# Side-chain replacements in an antibody Fv modelled against VapC 2

The target is the probable ribonuclease VapC 2 from Alphaproteobacteria.

Target sequence: MVSDSALLDTNIIVDYLNSVPEGREEFERYGNPCISIVTWMEVLVGVPPHLAAATREFLNALNIVALDDAVAERAVALRQRHKMKLPE

Starting Fv, numbered sequentially along each chain: VH: QVQLLQGGAGLLKPSETLSLTCAVYGGSVSAYFWSWIRQPPGKGLEWIGEIAFFGHRNYNPSLESRISISVDTSKNQVFLRVRFVTAADTAVYFCSGTRFRGGIIAGPLIWGQGTMVTVSS VL: DIVMTQSPLSLPVTPGEPASISCRSSQSLLYNGGRSWLVWYLQKPGQAPHLLIYLASKRFSGVPGRFSGSGSGTDFTLKISRVEVEDVGVYYCMQMEGELPTFGQGTKLEIK

Predicted starting complex, target first:
Amino acid sequence: MVSDSALLDTNIIVDYLNSVPEGREEFERYGNPCISIVTWMEVLVGVPPHLAAATREFLNALNIVALDDAVAERAVALRQRHKMKLPE
Amino acid sequence: QVQLLQGGAGLLKPSETLSLTCAVYGGSVSAYFWSWIRQPPGKGLEWIGEIAFFGHRNYNPSLESRISISVDTSKNQVFLRVRFVTAADTAVYFCSGTRFRGGIIAGPLIWGQGTMVTVSS
Amino acid sequence: DIVMTQSPLSLPVTPGEPASISCRSSQSLLYNGGRSWLVWYLQKPGQAPHLLIYLASKRFSGVPGRFSGSGSGTDFTLKISRVEVEDVGVYYCMQMEGELPTFGQGTKLEIK
């Protein structure tokens, strides 16, 4: 159901992993939390290799949406709103 | 400030099981990735294992068959078990936590004061 | 395993003088963008270690400005511009590039 899905940005995922209440609330608001492959990469670049398997397991349990034009436009909008940096 | 208070038995005989606790105060056990790090008397530091709050574990291969790390969210505690101890397991054992800061996990940030564990013959 | 080799292992200093500690890894430590998964800890006598420097050169919050880290790849240096009495302890480098984090042997800094 479209109203039960959301594309979450990197800041929300990091806040969730750090048990920040606002991140937990936003993550849990939706029945189908989604991330882009860009968010997936941005979280993982901040993780040292010995924690990477755990972090991948967490992220891969989410709905990871491919970059098509609609997802890319939404990801740009989220980045402009939250001033996140793209990985190089 | 998050503070870690360590507990558990410090004197063991060979083949016994080492059991240590790390109680978390001033914060949530779910806010951190947890590690155990040990230091034999007069020697350097050795990372021995870790657990993510959502249950994923990673152990030093040298101890993998004997080690178990767990989290109890209801008690806000981290646990370490090492089975079949020998004199080589004599060390101070530290629990340690880390988390994202500025989009980066920098490494162990908060540390308990350590628990001396002695394995006698 | 990535072996971390520190030098010197013992470093007597006079307060007010600079100190330099070397850390060398058996394999390159690279993070995306050319930074290295290398951290420095200080373990003061009778205490647990505490973080000084991460990603080879970034000073952790609250660490005095006299501490600095440099280096990339395999060769890393921790410098103290002016040693103070409270800087006494054992300094460890640690790598997190491999699946198994490993520490150097430690450098004991002590007052002459």
């Amino acid at each position: 159901m479209v109203s039960d899905s959301a594309l979450l940005d990197t800041n929300i995922i990091v806040d969730y992993l750090n048990s920040v209440p606002e991140g937990r609330e936003e993550f849990e608001r939706y029945g189908n939390p989604c991330i882009s492959i860009v968010t997936w990469m941005e979280v993982l670049v901040g993780v040292p290799p010995h924690l990477a398997a755990a972090t991948r397991e967490f992220l891969n349990a989410l709905n990871i949406v491919a970059l098509d034009d609609a997802v890319a436009e939404r990801a740009v909008a989220l980045r402009q709103r939250h001033k996140m940096k793209l990985p190089e | 400030q998050v503070q870690l208070l360590q507990g558990g038995a410090g004197l063991l005989k060979p083949s016994e099981t080492l059991s240590l606790t790390c109680a978390v105060y001033g914060g949530s056990v779910s806010a951190y990735f947890w590690s155990w790090i040990r230091q034999p008397p007069g020697k350097g530091l050795e990372w021995i294992g870790e657990i993510a709050f959502f249950g994923h574990r990673n152990y030093n291969p040298s101890l993998e068959s004997r080690i178990s790390i767990s989290v109890d969210t209801s008690k806000n505690q981290v646990f370490l078990r090492v089975r079949f101890v020998t004199a080589a397991d004599t060390a101070v054992y530290f629990c340690s936590g880390t988390r994202f800061r500025g989009g980066i996990i920098a490494g162990p940030l908060i540390w308990g004061q350590g628990t001396m564990v002695t394995v006698s013959s | 395993d990535i072996v971390m080799t520190q030098s010197p292992l013992s470093l007597p200093v006079t307060p007010g003088e600079p100190a330099s500690i070397s850390c060398r890894s058996s394999q390159s430590l690279l993070y995306n963008g050319g930074r290295s998964w290398l951290v420095w800890y200080l373990q003061k006598p009778g205490q647990a270690p505490h973080l000084l420097i991460y990603l080879a050169s970034k000073r952790f919050s609250g660490v005095p400005g006299r501490f600095s880290g440099s280096g990339s790849g395999t060769d890393f240096t921790l410098k103290i511009s002016r040693v103070e009495v409270e800087d006494v302890g054992v300094y460890y480098c640690m790598q997190m590039e491999g699946e198994l984090p490993t520490f150097g042997q430690g450098t004991k800094l002590e007052i002459k």

All structures and effects on binding described here are computed predictions, not measurements.

## 1. VH I105L

In CDR-H3, VH Ile105 forms a backbone hydrogen bond with target Gly46 and lies against Pro48 and Leu51. Its replacement is predicted to be damaging relative to the starting design. Leucine keeps the hydrogen bond and the Pro48 contact but trades target Leu51 for Val47, suggesting that isoleucine's branching fits this hydrophobic surface better.

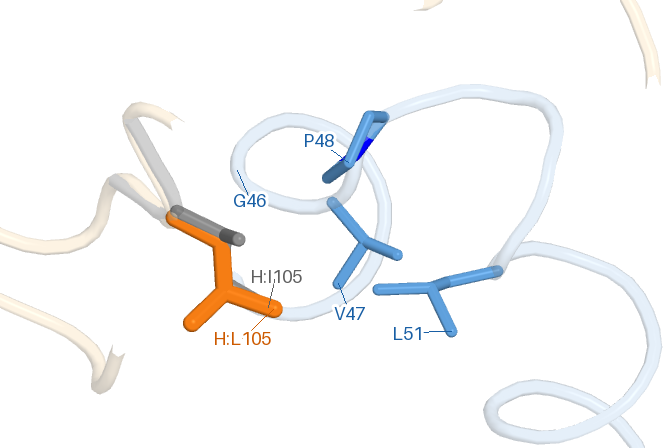
VH I105L beside target Gly46, Val47, Pro48 and Leu51, with the old side chain gray, the new one orange and target residues blue. Dashes in these pictures mark polar contacts in a single prediction; a bond that most other predictions lack is treated as absent in the text.

## 2. VH F33L/N58L and VL Y31H

VH Phe33 (CDR-H1) rests on target Leu51, VH Asn58 (CDR-H2) hydrogen-bonds to the backbone of target His50, and VL Tyr31 (CDR-L1) has no stable contact. The combination is computed to be unfavorable. The leucines meet target Leu51 and His50, respectively, and the histidine reaches Pro49. However, the Asn58 hydrogen bond disappears and VH Glu50 loses its packing, either of which may contribute.

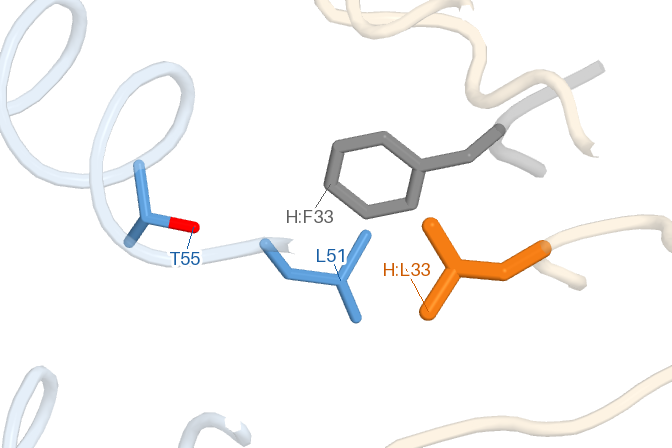
VH F33L with target Leu51 and Thr55.

## 3. VH F33Y

This variant adds only a hydroxyl to VH Phe33, the ring lying on target Leu51. The replacement is predicted to be advantageous, and the variant becomes the incumbent. Tyrosine retains that packing and hydrogen-bonds to Thr55 on the same target helix. The gain probably comes from satisfying a polar neighbor without sacrificing hydrophobic contact.

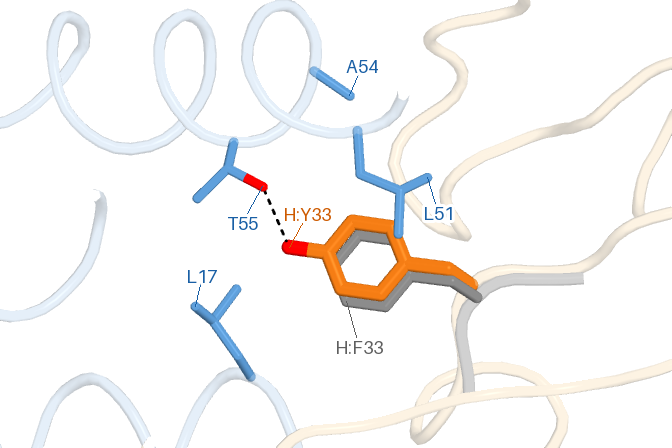
VH F33Y among target Leu17, Leu51, Ala54 and Thr55.

## 4. VH S30Y/Y33T and VL M96T

VH Ser30 grazes target Leu17 and Ser19, VH Tyr33 engages Leu51 and Thr55, and VL Met96 (CDR-L3) lies against target Pro48 and His50. Together the replacements are predicted to be severely damaging. No reliable binding pose emerges. The short threonines may fail to reach the target, although the bulky tyrosine could also be responsible.

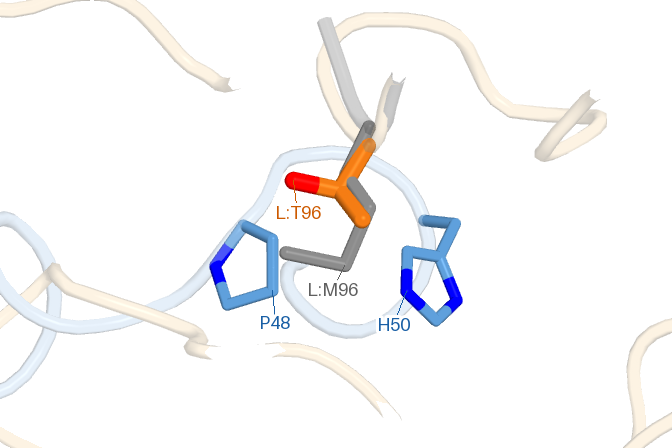
VL M96T, overlaid on the incumbent's pose, with target Pro48 and His50.

## 5. VH S28L/G103R and VL M96E

VH Ser28 and Gly103 only brush target Ser19 and Gly46, respectively, while VL Met96 packs against target Pro48 and His50. This set is computed to be favorable, and all three replacements are carried forward.

VH Arg103 extends from CDR-H3 to form a salt bridge with target Glu42, a hydrogen bond with Asn11 and contacts with Thr10 and Met84. VL Glu96 preserves the methionine's packing and adds a hydrogen bond to target His50, whereas VH Leu28 remains peripheral. The new polar pairings plausibly explain the gain, but their shares cannot be separated here.

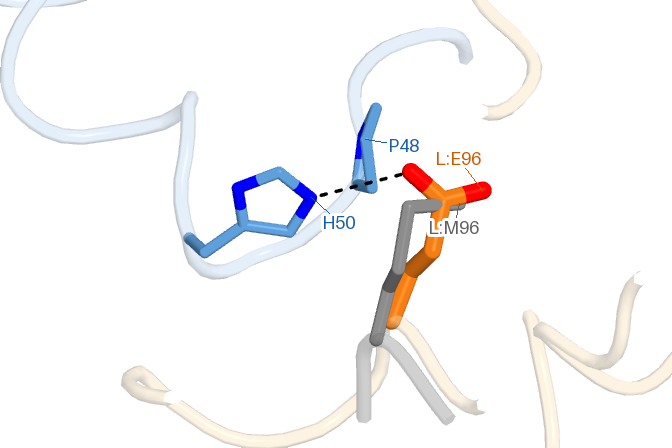
VL M96E beside target Pro48 and His50.

## 6. VH A31G/P108L and VL G33Y/R35Y

Of these residues, only VH Ala31 meets the target, lightly, at Leu17, Asn18 and Ser19. The variant is predicted to be advantageous and becomes the incumbent. The backbone of VH Gly31 now hydrogen-bonds to target Ser19, perhaps because removing the methyl group allows a closer approach. VL Tyr33 skims target Leu86, while VH Leu108 and VL Tyr35 make no lasting contact. Indirect effects on loop shape remain possible, so no single replacement can be credited.

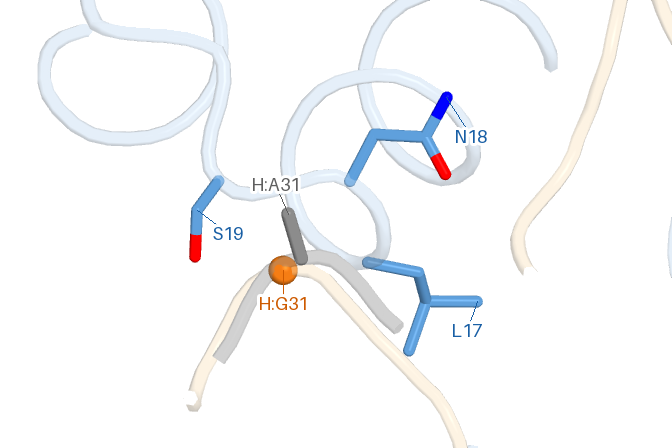
VH A31G near target Leu17, Asn18 and Ser19.

## 7. VH G31S/G102F/R103L/I104Y

VH Gly31 bonds to target Ser19. In CDR-H3, VH Gly102 grazes target Val14, VH Arg103 engages Thr10, Asn11 and Glu42, and VH Ile104 lies on Gly46. Replacing all four is computed to be strongly unfavorable, leaving no dependable pose. Leucine cannot form the salt bridge, and the added aromatic rings may crowd the loop.

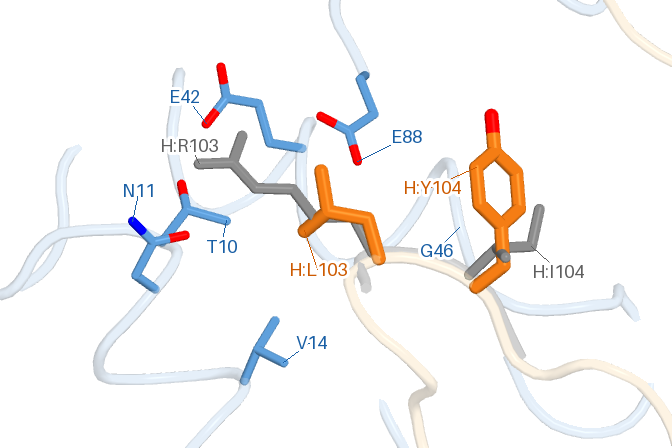
VH R103L/I104Y, overlaid on the incumbent's pose, near target Thr10, Asn11, Val14, Glu42 and Gly46.

## 8. VH G31A/Y33V/N58G

These replacements affect the bond from VH Gly31 to target Ser19, the hold of VH Tyr33 on Leu51 and Thr55, and the now marginal contact of VH Asn58 with His50. The result is predicted to be damaging. Valine still meets target Leu51, but the hydrogen bonds to Thr55 and from VH position 31 are gone, and VH Gly58 has no steady partner. These polar losses probably outweigh the remaining packing.

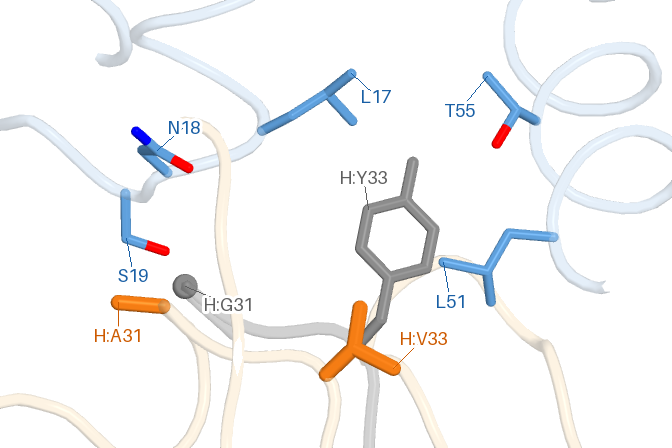
VH G31A/Y33V with target Leu17, Asn18, Ser19, Leu51 and Thr55.

## 9. VH R103P

VH Arg103, which links CDR-H3 to target Thr10, Asn11 and Glu42, is replaced alone. The change is computed to be unfavorable. Proline merely brushes target Gly46, and new contacts from VH His56 and Phe100 do not compensate. This supports a contribution from arginine's reach and charge, though proline may also constrain the backbone.

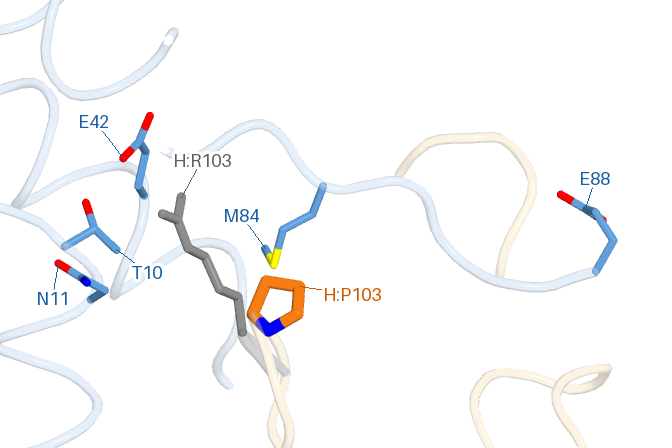
VH R103P with target Thr10, Asn11, Glu42, Met84 and Glu88.

## 10. VL E96N

VL Glu96 lies against target Pro48 and His50 and hydrogen-bonds to the latter. Asparagine here is predicted to be severely damaging, and the complex cannot be placed with confidence. Because neutral methionine supports a pose in earlier designs, lost charge alone is an unlikely explanation. Length may matter more, as both asparagine and the threonine of variant 4 are shorter.

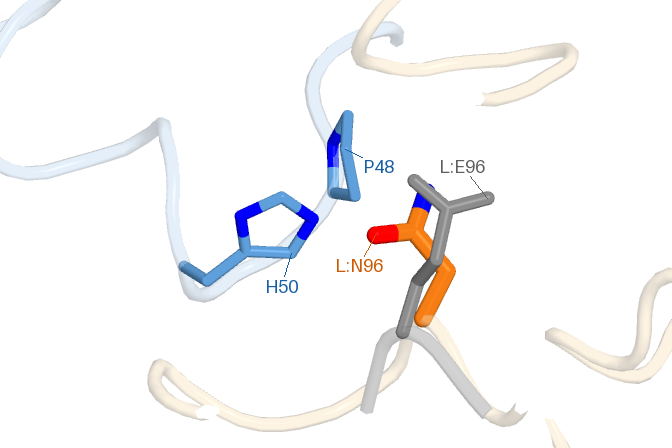
VL E96N, overlaid on the incumbent's pose, beside target Pro48 and His50.

## 11. VH S30Y/F54L/F100Y

VH Ser30 hydrogen-bonds to target Ser19, and VH Phe54 (CDR-H2) covers target Ala54 and Phe58. VH Phe100 (CDR-H3) sits among target Val14, Leu17 and Val47, its backbone bonded to Asn18. The variant is computed to be strongly unfavorable. The pose shifts, and none of the new residues keeps a stable contact. A hydroxyl may be poorly accommodated in the nonpolar site around VH Phe100, but either accompanying replacement could also cause the displacement.

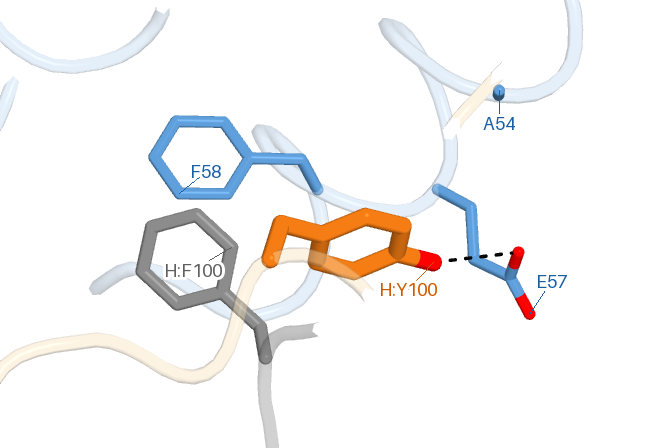
VH F100Y, with the incumbent overlaid on the new pose, near target Ala54, Glu57 and Phe58.

## 12. VH S30K/Y33W/F53L/I105G

VH Ser30 bonds to target Ser19, VH Tyr33 engages Leu51 and Thr55, VH Phe53 rests on Leu17, and VH Ile105 meets Gly46 and Pro48. Their joint replacement is predicted to be highly damaging. No credible pose remains to identify a cause, although tryptophan lacks the tyrosine hydroxyl and glycine offers no side chain for packing.

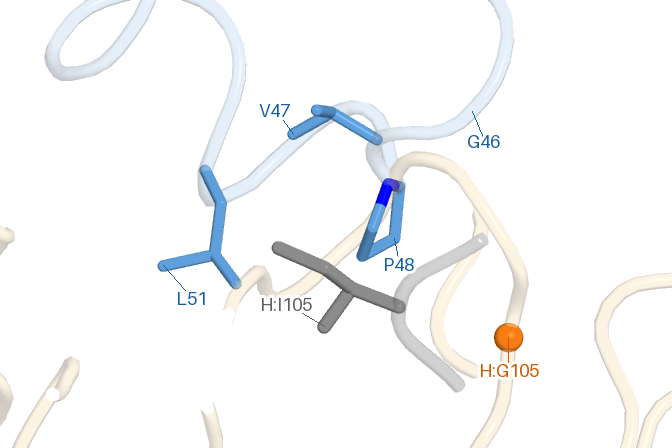
VH I105G, overlaid on the incumbent's pose, with target Gly46, Val47, Pro48 and Leu51.

## 13. VH T98I and VL Y31G/N32Q

VH Thr98 lightly touches target Leu51. In the incumbent, VL Tyr31 packs against target Val45 and hydrogen-bonds to its backbone, while VL Asn32 grazes the same residue. This combination is computed to be unfavorable. Isoleucine packs on target Leu51, but both new VL residues lose contact. VL Tyr33 and Tyr35 now meet Val45, apparently without making up for the lost hydrogen bond.

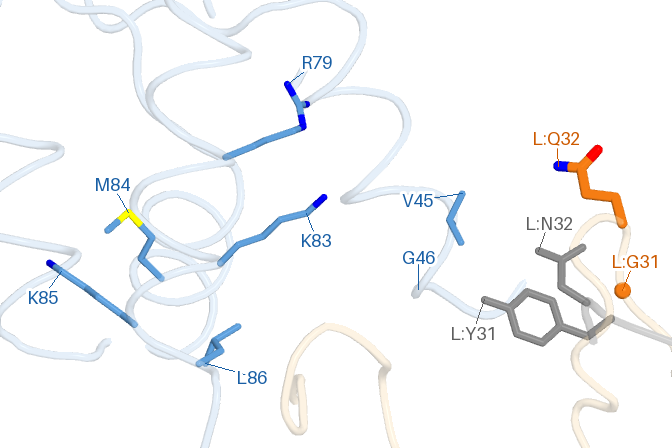
VL Y31G/N32Q near target Val45, Gly46, Met84 and Leu86.

## 14. VH S30T/F53L/F100G and VL L30Y

VH Ser30 bonds to target Ser19, VH Phe53 covers Leu17, and VH Phe100 contacts Val14, Leu17, Asn18 and Val47; VL Leu30 has no steady partner. The replacements are predicted to be severely damaging, with no trustworthy pose. Removing both rings probably leaves the hydrophobic patch around target Leu17 poorly covered, though neither loss is tested alone.

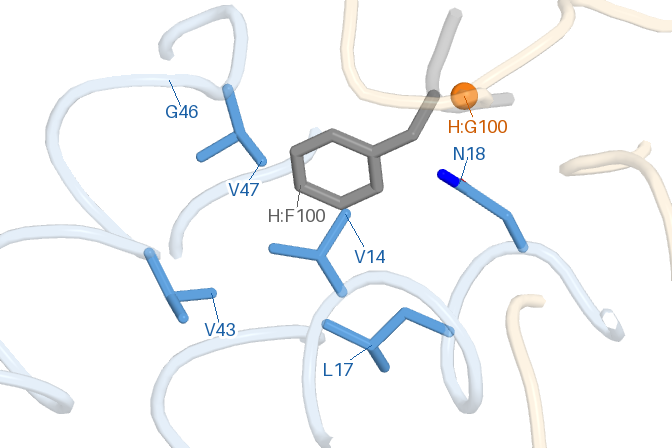
VH F100G among target Val14, Leu17, Asn18, Val43, Gly46 and Val47.

## 15. VH S30M/R99W/R103V and VL Y31H

Each original residue makes polar contact with the target: VH Ser30 with Ser19, VH Arg99 with the Asn18 backbone, VH Arg103 with Asn11 and Glu42, and VL Tyr31 with the Val45 backbone. The variant is computed to be strongly unfavorable. Tryptophan still packs against target Asn18, but the other new residues make only glancing contact. The combined loss of hydrogen bonds and the salt bridge is the likely reason.

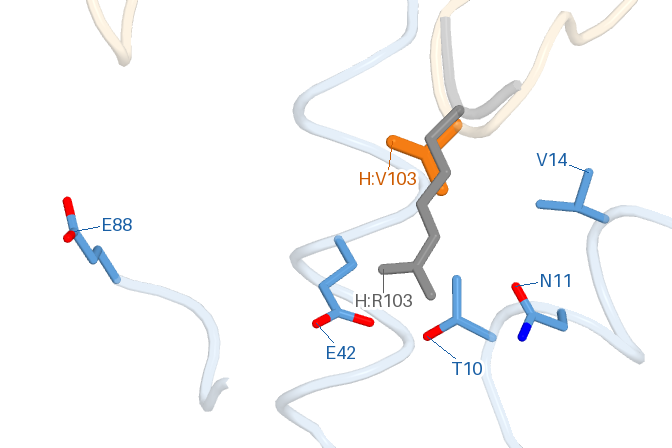
VH R103V with target Thr10, Asn11, Val14, Glu42 and Glu88.

## The final design and what the target favors

Variant 6 is the best design overall, carrying VH S28L/A31G/F33Y/G103R/P108L and VL G33Y/R35Y/M96E. Its interface is modelled with confidence, and it is predicted to be strongly advantageous relative to the starting Fv.

Final sequence: VH: QVQLLQGGAGLLKPSETLSLTCAVYGGLVSGYYWSWIRQPPGKGLEWIGEIAFFGHRNYNPSLESRISISVDTSKNQVFLRVRFVTAADTAVYFCSGTRFRGRIIAGLLIWGQGTMVTVSS VL: DIVMTQSPLSLPVTPGEPASISCRSSQSLLYNYGYSWLVWYLQKPGQAPHLLIYLASKRFSGVPGRFSGSGSGTDFTLKISRVEVEDVGVYYCMQEEGELPTFGQGTKLEIK

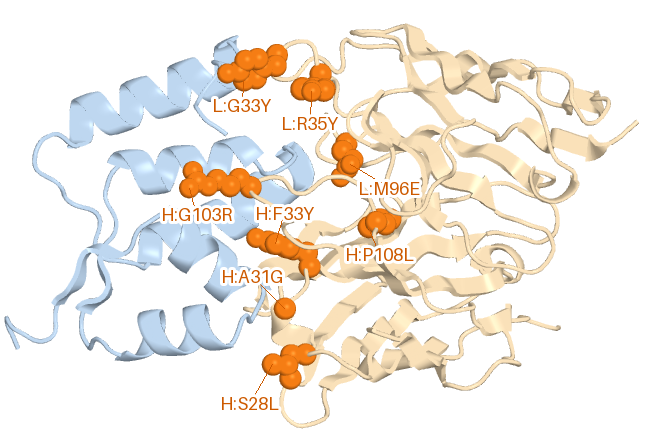
The final complex, with the target pale blue, the binder pale orange and side chains that differ from the start shown as orange spheres.

The predictions favor hydrophobic packing bordered by well-placed polar groups. Single replacements give the clearest guidance: tyrosine at VH 33 to span target Leu51 and Thr55, arginine at VH 103 to reach Asn11 and Glu42, isoleucine over leucine at VH 105 beside Pro48, and a long side chain such as glutamate at VL 96 against Pro48 and His50.

Combined replacements suggest, less directly, keeping phenylalanines at VH 53, 54 and 100 over the target's nonpolar patches, and small residues at VH 30 and 31 beside target Ser19. They also favor VH Arg99 and VL Tyr31 as hydrogen-bond donors to the target backbone. VH Glu50 and VL Trp37, never varied, complete the modelled contacts around target Val47 to Leu51.

The changes to avoid, on these predictions, are shortening VL 96, adding bulk at VH 30, stripping aromatic rings from the hydrophobic core, and exchanging a hydrogen bond or salt bridge for packing alone.